# Antibody Fv Mutations at the Interface with a Bacterial Toxin

The target is a bacterial toxin, or possibly one domain of it: MKTIVWDNEKNLKLKAERGVSFEDVLFHIMRGDILDLLGHPGKKHKHQQLMVVRINDYAYLVPFVETENEILLKTIIPSRKATKNYLSEDE

The starting binder is an antibody Fv, comprising heavy and light variable domains: VH: QVQLQQSGPRLVRPSQTLSLTCAISGDSVTGDVLRWNWIRQSPSRGLEWLGYTRYTSEWQNDYAVSVKSRITVNPDTSRNQFTLQLNSVTPEDTALYYCARRRVGMSFYYWGQGTLVTVSS VL: QSALTQPASVSGSPGQSITISCTGTSSVIVYFWLVSWYQQHPDKAPKVLLYYVNKRPSGVSSRFSGSKSGNTASLTISGLQAEDQADYHCSSYTSSSGYVFGGGTKLTVL

Co-folded model of the target and the binder:
């Protein structure tokens, strides 16, 4: 299994400004709160993909980059549109 | 109720373009959160995802690597349908072709009836 | 060769439980929370049985259940019935191939 990693300075900023952390994301990934994956990487270049993650009845967009050994989480974006689309229909 | 109705020729000669149409009822091809897919099935490859189109603020496509150089999936909003075009076909493209809708998440809940396409001389 | 490996066939008798496995060749566990299972009878389109590993759509019998451990997802059919004889397919994303299906498993009810 690839290691999930993140930038510690970015994580502190997310906690301070948005009240959410990469530890929250990791915890919910491990509980199966991944709702979707958006975008597909090109084979020659690293590309950001988006995870849609449920945290406390809200959906977050989590851009990430995948390498051979790691999944690097880039940021955490609360999304009203994703919350509506993934948590209020057909569940 | 969502229904997907397929149409198109069942015999295509090698090197020609395979074209299939999937008409949508009970939903809109521009539906936010929907991906309009083509999937094929053959004895040698089983089920094989080919690609999709979807609308967000613009039309976006994604295609399987194995066919990316030959495939186009096009929406047609005026007729509420989408099409598959697969160029330069060979007998290896002989398969049962399905269109399928996938709502956000990973489930192909609605499928067309299937079209068996034979590629031969 | 599919990136998701399923046994080619399994069999069971009416009333028994059987399990069909789906093993990813990818080491990325996050993709395996997005596993779906499909049932396909001859000459019919696949029908979704499970998504998100273990969620059943409305109208799917509780005899169908799902689980995962690491890179292996499992479909369990309890109380096996004659009409369960069909092909079963798993599906998920992989980082290298995009969306993929497993090779399929033919279930024979004896």
């Amino acid at each position: 299994m690839k290691t999930i990693v993140w930038d510690n300075e970015k994580n502190l900023k997310l906690k301070a400004e948005r009240g959410v952390s990469f530890e929250d994301v990791l915890f919910h990934i491990m509980r199966g709160d991944i709702l979707d994956l958006l975008g597909h990487p090109g084979k020659k270049h690293k590309h950001q993909q988006l995870m849609v993650v449920r945290i406390n009845d809200y959906a977050y967009l989590v851009p990430f980059v995948e390498t051979e050994n790691e999944i690097l989480l880039k940021t955490i974006i609360p999304s009203r549109k994703a919350t509506k689309n993934y948590l209020s229909e057909d569940e | 109720q969502v229904q997907l109705q397929q149409s198109g020729p069942r015999l295509v000669r090698p090197s020609q373009t395979l074209s299939l149409t999937c008409a949508i009822s009970g939903d809109s091809v521009t539906g936010d959160v929907l991906r309009w897919n083509w999937i094929r099935q053959s004895p040698s490859r089983g089920l094989e995802w080919l690609g999709y189109t979807r609308y967000t603020s613009e039309w976006q496509n994604d295609y399987a690597v194995s066919v990316k150089s030959r495939i186009t999936v096009n929406p047609d909003t005026s007729r509420n349908q989408f099409t598959l075009q697969l160029n330069s076909v060979t007998p290896e493209d002989t398969a049962l072709y399905y269109c399928a809708r996938r709502r956000v998440g990973m489930s192909f809940y609605y499928w067309g009836q299937g079209t068996l396409v034979t590629v031969s001389s | 060769q599919s990136a998701l490996t399923q046994p080619a066939s399994v069999s069971g008798s009416p009333g028994q439980s059987i399990t069909i496995s789906c093993t990813g060749t990818s080491s990325v566990i996050v993709y395996f929370w997005l596993v779906s299972w499909y049932q396909q009878h001859p000459d019919k389109a696949p029908k979704v049985l499970l998504y998100y590993v273990n969620k059943r759509p409305s109208g799917v019998s509780s005899r169908f259940s799902g689980s995962k451990s690491g890179n292996t997802a499992s479909l369990t059919i309890s109380g096996l019935q004659a009409e369960d004889q069909a092909d079963y397919h798993c599906s998920s994303y992989t980082s290298s191939s995009g969306y993929v299906f497993g090779g399929g498993t033919k279930l024979t009810v004896l």

The site centres on a target strand, Leu35 to Gly39, and the loop preceding it. It extends to Glu66 on another strand, the N-terminal Met1 and Lys2, and the helical residues Lys81, Asn85 and Tyr86. The light chain meets the central strand, the N terminus and Glu66, largely through CDR-L1, while the heavy chain reaches Asp36 and the helical residues.

Residues are numbered sequentially along each chain, without an antibody numbering scheme. All structures and effects described here are predicted, and none rests on measurement.

## 1. Heavy Arg103Lys and light Ser95Met

The predicted interaction between the target and the variant carrying heavy Arg103Lys and light Ser95Met suffers. In the starting design, heavy Arg103 hydrogen bonds to the backbone of target Asn85 and forms a salt bridge with Asp90, while light Ser95 hydrogen bonds to target Glu66. The variant cannot be placed reliably on the target, so its contacts are unknown, and neither mutation can be blamed alone. The starting design remains the parent sequence, the best so far and the basis for the next design.

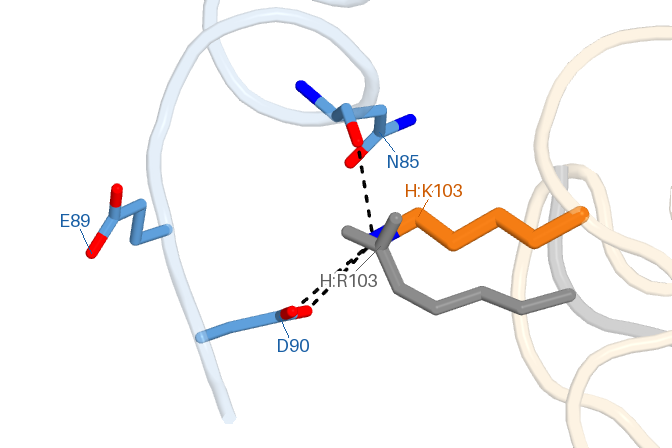
Heavy Arg103Lys, with the old side chain in gray, the new one in orange, and target Asn85, Glu89 and Asp90 in blue. Throughout, dashed lines are the polar contacts of just the one model drawn; the text counts only contacts that most of the models share.

## 2. Light Trp33Asn

Swapped into the parent sequence, light Trp33Asn boosts predicted binding. The CDR-L1 tryptophan lies against target Arg31 and Gly32. Asparagine still touches Gly32 and adds hydrogen bonds to the backbone of Gly32 and Ile34. The binder also shifts, and heavy Val104 gains contact with target Asn85. A small amide appears to suit this loop's available backbone groups better than a bulky ring does. The mutation is carried forward.

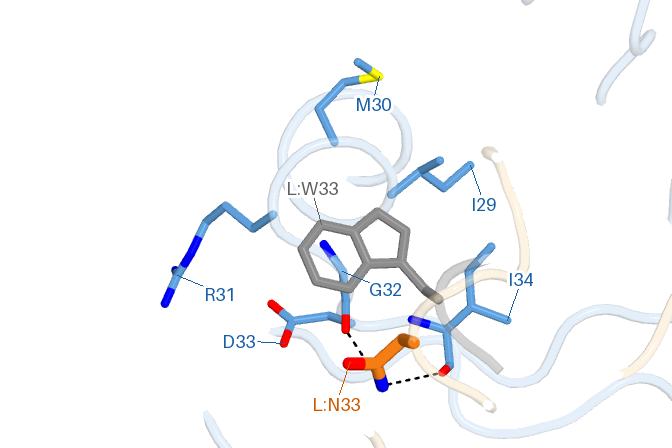
Light Trp33Asn beside target residues Ile29 to Ile34.

## 3. Light Tyr99Phe

With light Tyr99Phe, the computed affinity stays about where it was. Neither ring makes a persistent target contact from this CDR-L3 position, so the hydroxyl seems to contribute little. The parent sequence keeps tyrosine.

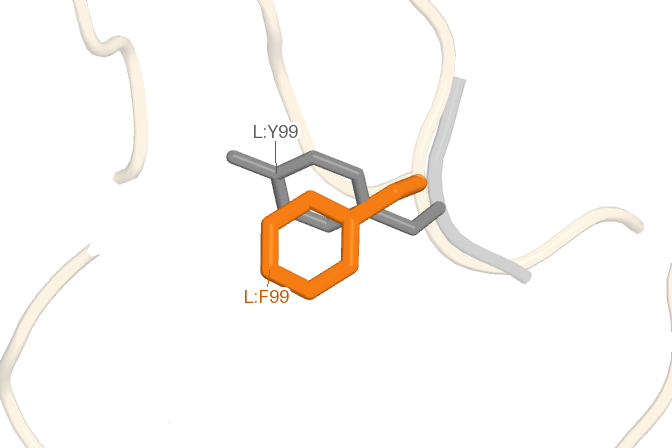
Light Tyr99Phe, with no target residue near enough to draw.

## 4. Light Val35Leu

The modelled interaction between the target and the light Val35Leu variant benefits. Contacts do not explain this, since neither residue consistently touches the target. An indirect effect on the shape of CDR-L1 is one possibility. Leucine enters the parent sequence.

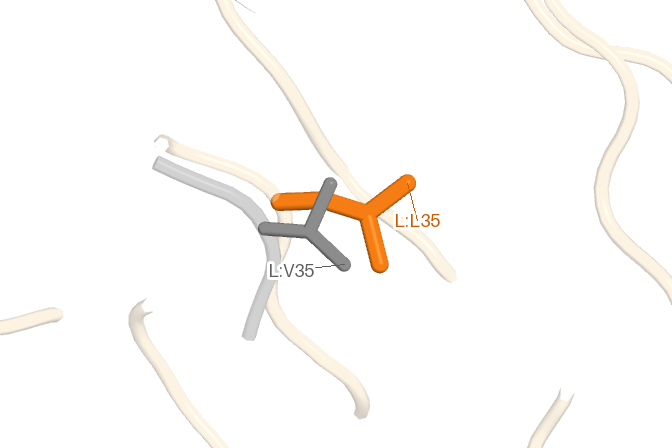
Light Val35Leu, with no target residue within drawing range.

## 5. Light Ser95Tyr

Introduced into the parent sequence, light Ser95Tyr severely impairs predicted binding. The CDR-L3 serine hydrogen bonds to target Glu66. Tyrosine instead rests against Gln49 and Glu66 and bonds to the backbone of target His47. These added contacts apparently cannot replace a short hydroxyl side chain placed beside the carboxylate. Serine is retained.

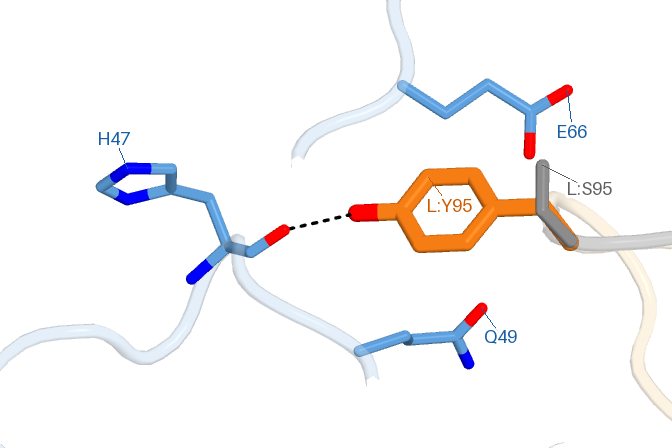
Light Ser95Tyr with target His47, Gln49 and Glu66.

## 6. Light Val30Leu

With light Val30Leu, the expected affinity falls sharply. In the parent sequence, this CDR-L1 valine nestles against target Met1 and Ile71. Leucine holds no stable contact, and neighbouring light Tyr31 loses its hydrogen bond to target Glu66. Both side chains are hydrophobic, so the likely difficulty is shape, with the longer, differently branched leucine unsettling the loop. The mutation is discarded.

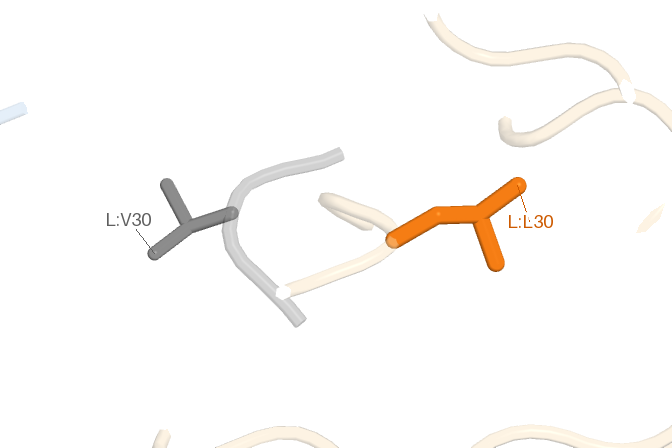
Light Val30Leu, with the old binder superimposed on the new pose and no target residue close enough to draw.

## 7. Heavy Val104Ile

The predicted interaction between the target and the heavy Val104Ile variant is essentially unaffected. Valine in CDR-H3 touches target Tyr86, whereas isoleucine, one carbon larger, covers both Asn85 and Tyr86. A salt bridge also appears between heavy Arg101 and target Glu91. These additions bring no clear advantage, and the parent sequence is unchanged.

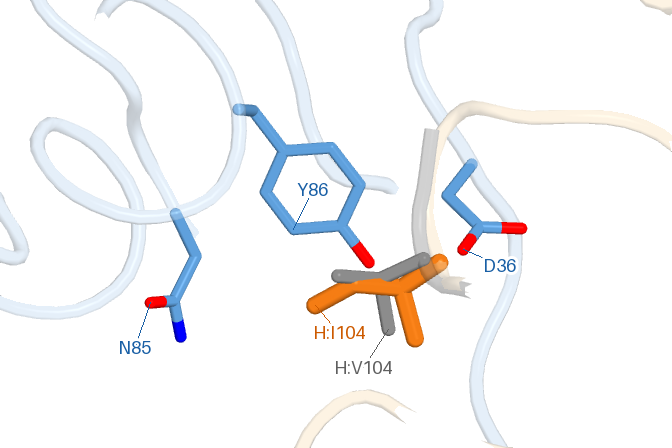
Heavy Val104Ile with target Asp36, Asn85 and Tyr86.

## 8. Light Phe32Met

Placed in the parent sequence, light Phe32Met strengthens computed binding. Neither residue engages the target steadily, so the contacts offer no explanation. The flexible methionine may help CDR-L1 settle, although this is conjecture. The mutation is kept.

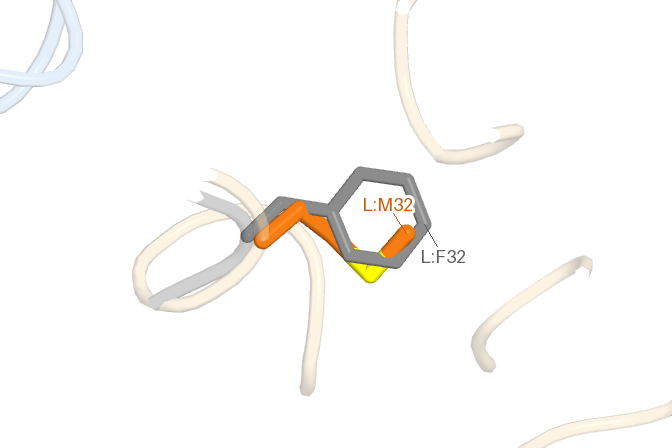
Light Phe32Met, with no target residue close enough to appear.

## 9. Light Ser27Ile and light Leu34Ile

With light Ser27Ile and Leu34Ile together, the predicted affinity drops steeply. In the parent sequence, light Ser27 only grazes target Lys2, while light Leu34 lies along target Ile34, Leu35 and Asp36. No dependable pose emerges for the variant. Branching nearer the backbone at light position 34 could spoil the fit against the strand, but the loss of a polar residue at position 27 may also matter. Neither mutation is kept.

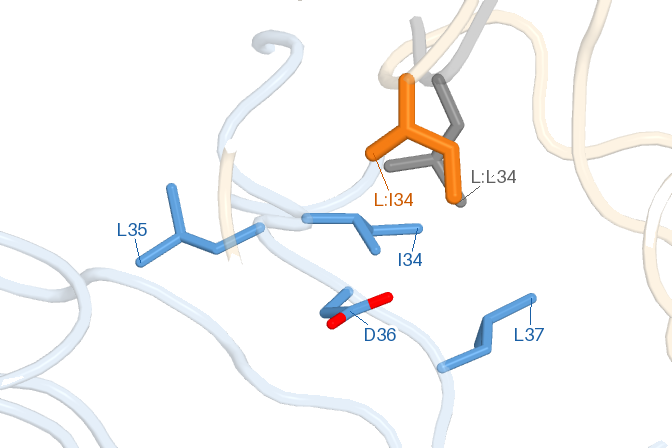
Light Leu34Ile with target Ile34, Leu35, Asp36 and Leu37.

## 10. Heavy Arg35Phe and light Tyr31Phe

The modelled interaction between the target and the heavy Arg35Phe, light Tyr31Phe variant suffers. Heavy Arg35, in CDR-H1, forms a salt bridge with target Asp36 and a hydrogen bond to the Leu37 backbone, whereas phenylalanine simply leans on Leu38. Light Phe31 preserves the tyrosine's packing against target Ile34 and Leu37 and adds Met51, but lacks the hydroxyl that bonds to Glu66. Light Val30 also loses contact with target Ile71. Lost polar interactions plausibly account for the decline, though the two mutations cannot be separated. Both are dropped.

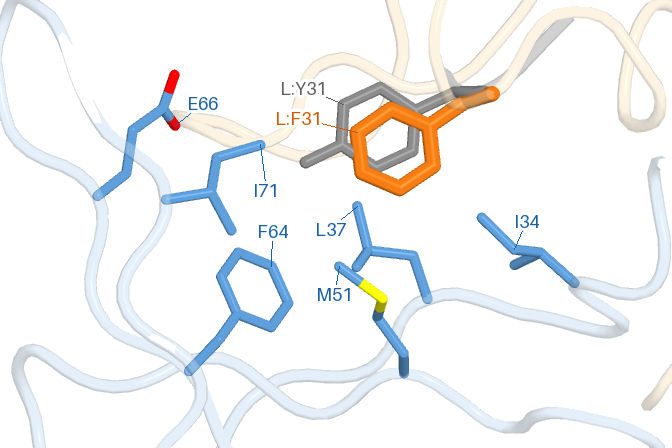
Light Tyr31Phe among target residues including Ile34, Leu37, Met51 and Glu66.

## 11. Heavy Val33Ile and light Tyr31Arg

Swapped into the parent sequence, heavy Val33Ile and light Tyr31Arg impair predicted binding. Heavy Ile33 touches target Asn85 just as valine does. Light Arg31 keeps contact with target Leu37 and replaces the hydrogen bond to Glu66 with a salt bridge, but no longer meets Ile34.

Elsewhere, light Leu34 and Ser96 gain packing on the central strand, but light Val30 leaves target Met1. Heavy Arg35 and light Asn33 lose their bonds to the backbone of target Leu37 and Gly32, respectively. This rearrangement may cost more than the new charge pair returns. The parent sequence stands.

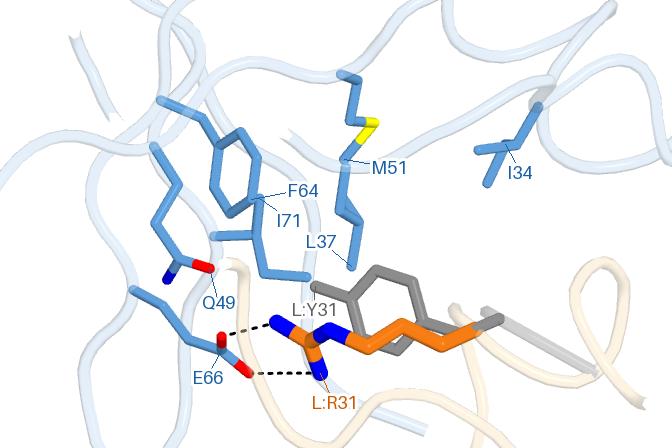
Light Tyr31Arg among target residues including Ile34, Leu37, Gln49 and Glu66.

## 12. Heavy Val104Ile and light Val28Asp

With heavy Val104Ile and light Val28Asp, the computed affinity rises. Heavy Ile104 again adds target Asn85 to its contact with Tyr86, while light position 28 has no lasting contact as either residue. Its neighbours adjust, however: light Ser27 settles against target Lys2, light Val30 reaches target Ile29, and light Tyr31 trades packing on target Ile34 for packing on Glu66.

Because heavy Val104Ile alone is neutral in an earlier parent sequence, the gain probably involves light Asp28, by itself or in combination. Both mutations are carried forward.

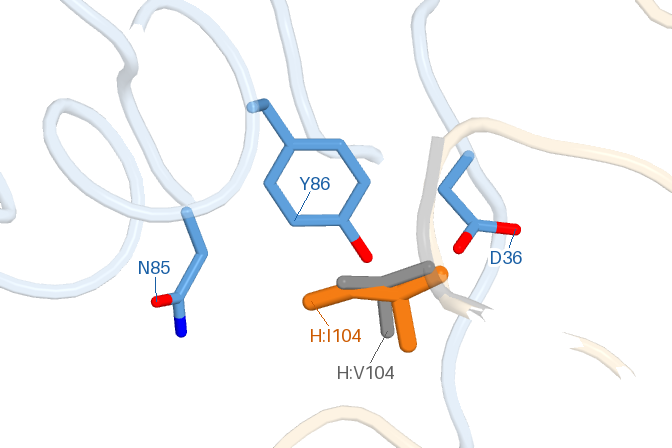
Heavy Val104Ile beside target Asp36, Asn85 and Tyr86.

## 13. Light Tyr31Gly

The predicted interaction between the target and the light Tyr31Gly variant suffers greatly. Tyrosine sits against target Leu37 and Glu66 and hydrogen bonds to the latter. With glycine, no reliable complex is obtained. Removing both ring and hydroxyl, while making the backbone more flexible, probably deprives CDR-L1 of an anchor. Tyrosine stays.

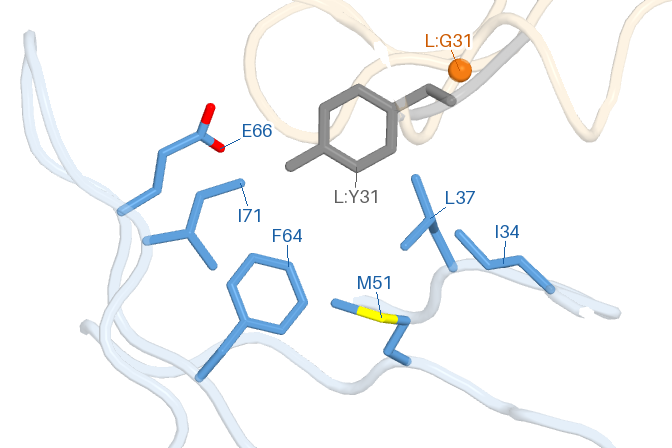
Light Tyr31Gly with target residues including Leu37, Met51, Phe64 and Glu66.

## 14. Heavy Arg35His

Introduced into the parent sequence, heavy Arg35His does not appreciably alter modelled binding. Histidine gives up the salt bridge to target Asp36 and the bond to the Leu37 backbone, and merely brushes Leu38. The arginine's contacts thus seem to bring little net benefit, perhaps because removing water from its charged group offsets them. Histidine is not adopted.

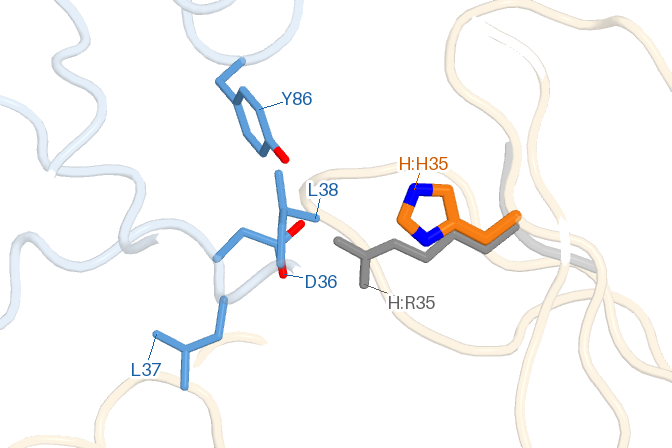
Heavy Arg35His with target Asp36, Leu37, Leu38 and Tyr86.

## 15. Heavy Arg35Ile and light Ser27Asp

With heavy Arg35Ile and light Ser27Asp, the predicted affinity rises. Like histidine, heavy Ile35 loses the arginine's polar contacts and only skims target Leu38. Light Asp27 maintains the serine's packing against target Lys2 and adds hydrogen bonds to the backbone of Met1 and Lys2, as suits a carboxylate facing NH groups.

Heavy Tyr52 and Arg103 gain bonds to the backbone of target Gly39 and Asn85, respectively, and heavy Asp62 meets Gly39. Light Tyr93 loses a bond to target Gln49. The hold on the N terminus is a plausible source of the gain, but neither mutation is tested alone. Both enter the parent sequence.

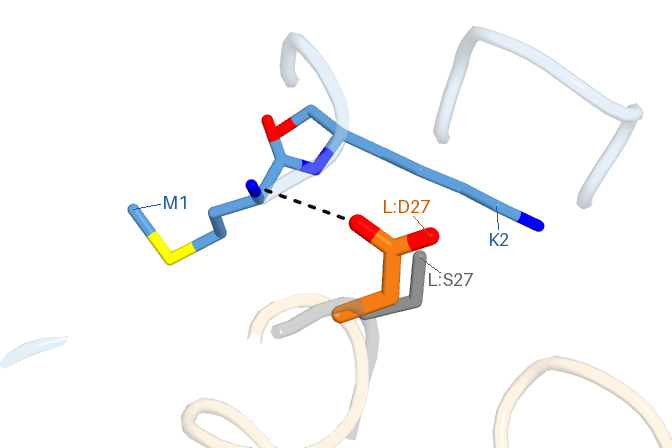
Light Ser27Asp with target Met1 and Lys2.

## 16. Heavy Arg102Asn

The computed interaction between the target and the heavy Arg102Asn variant suffers severely. This CDR-H3 arginine forms a salt bridge with target Asp36, and the variant has no trustworthy pose. Asparagine is shorter and neutral, and with heavy Arg35 already replaced, it probably leaves Asp36 without a positive partner. Arginine is retained.

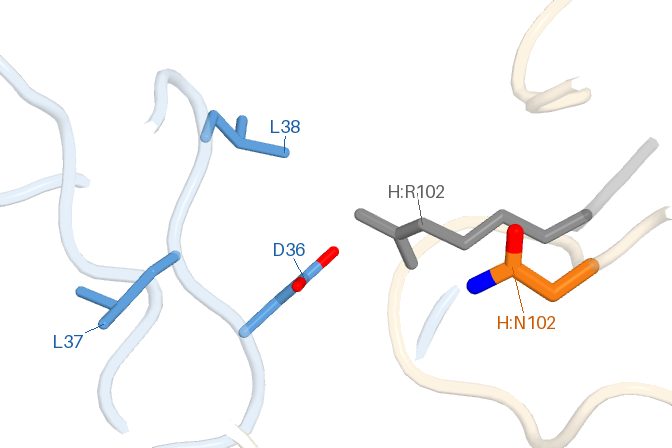
Heavy Arg102Asn with target Asp36, Leu37 and Leu38.

## The final design and the preferences of the target

Design 15 is the best overall and is predicted to bind far better than the start. It carries heavy Arg35Ile and Val104Ile, together with light Ser27Asp, Val28Asp, Phe32Met, Trp33Asn and Val35Leu.

Its sequence is: VH: QVQLQQSGPRLVRPSQTLSLTCAISGDSVTGDVLIWNWIRQSPSRGLEWLGYTRYTSEWQNDYAVSVKSRITVNPDTSRNQFTLQLNSVTPEDTALYYCARRRIGMSFYYWGQGTLVTVSS VL: QSALTQPASVSGSPGQSITISCTGTSDDIVYMNLLSWYQQHPDKAPKVLLYYVNKRPSGVSSRFSGSKSGNTASLTISGLQAEDQADYHCSSYTSSSGYVFGGGTKLTVL

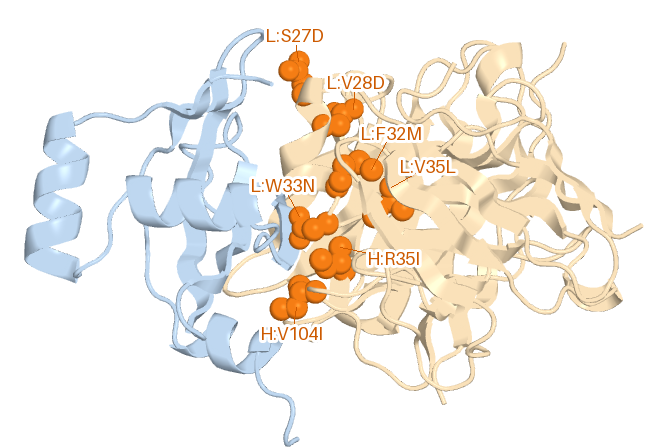
The final complex, with the target in pale blue, the binder in pale orange and side chains that differ from the start as orange spheres.

The predictions favor a closely fitted CDR-L1. On the light chain, this means a compact valine at position 30, a tyrosine at 31 that both packs and bonds to target Glu66, and an asparagine at 33 that bonds to the target's loop backbone. Light Ser95 supplies a second hydroxyl for Glu66. Light Met32 and Leu35 are favored without steady target contact. Support for light Leu34 along the central strand, and for aspartates at light positions 27 and 28, comes only from paired mutations.

On the heavy chain, the predictions favor a long, positive side chain at position 102 opposite target Asp36. Position 104 accepts valine or isoleucine against target Tyr86, and position 35 can do without its arginine. Heavy Arg103 is reasonably kept, although its replacement is never tested alone.

The changes to avoid are added bulk at light positions 30 and 95, removal of the light Tyr31 side chain, and loss of heavy Arg102. Designs with phenylalanine or arginine at light position 31 also fare worse, though each carries a second mutation. Overall, predicted binding appears to depend more on side-chain shape and well-placed polar groups than on the number of contacts.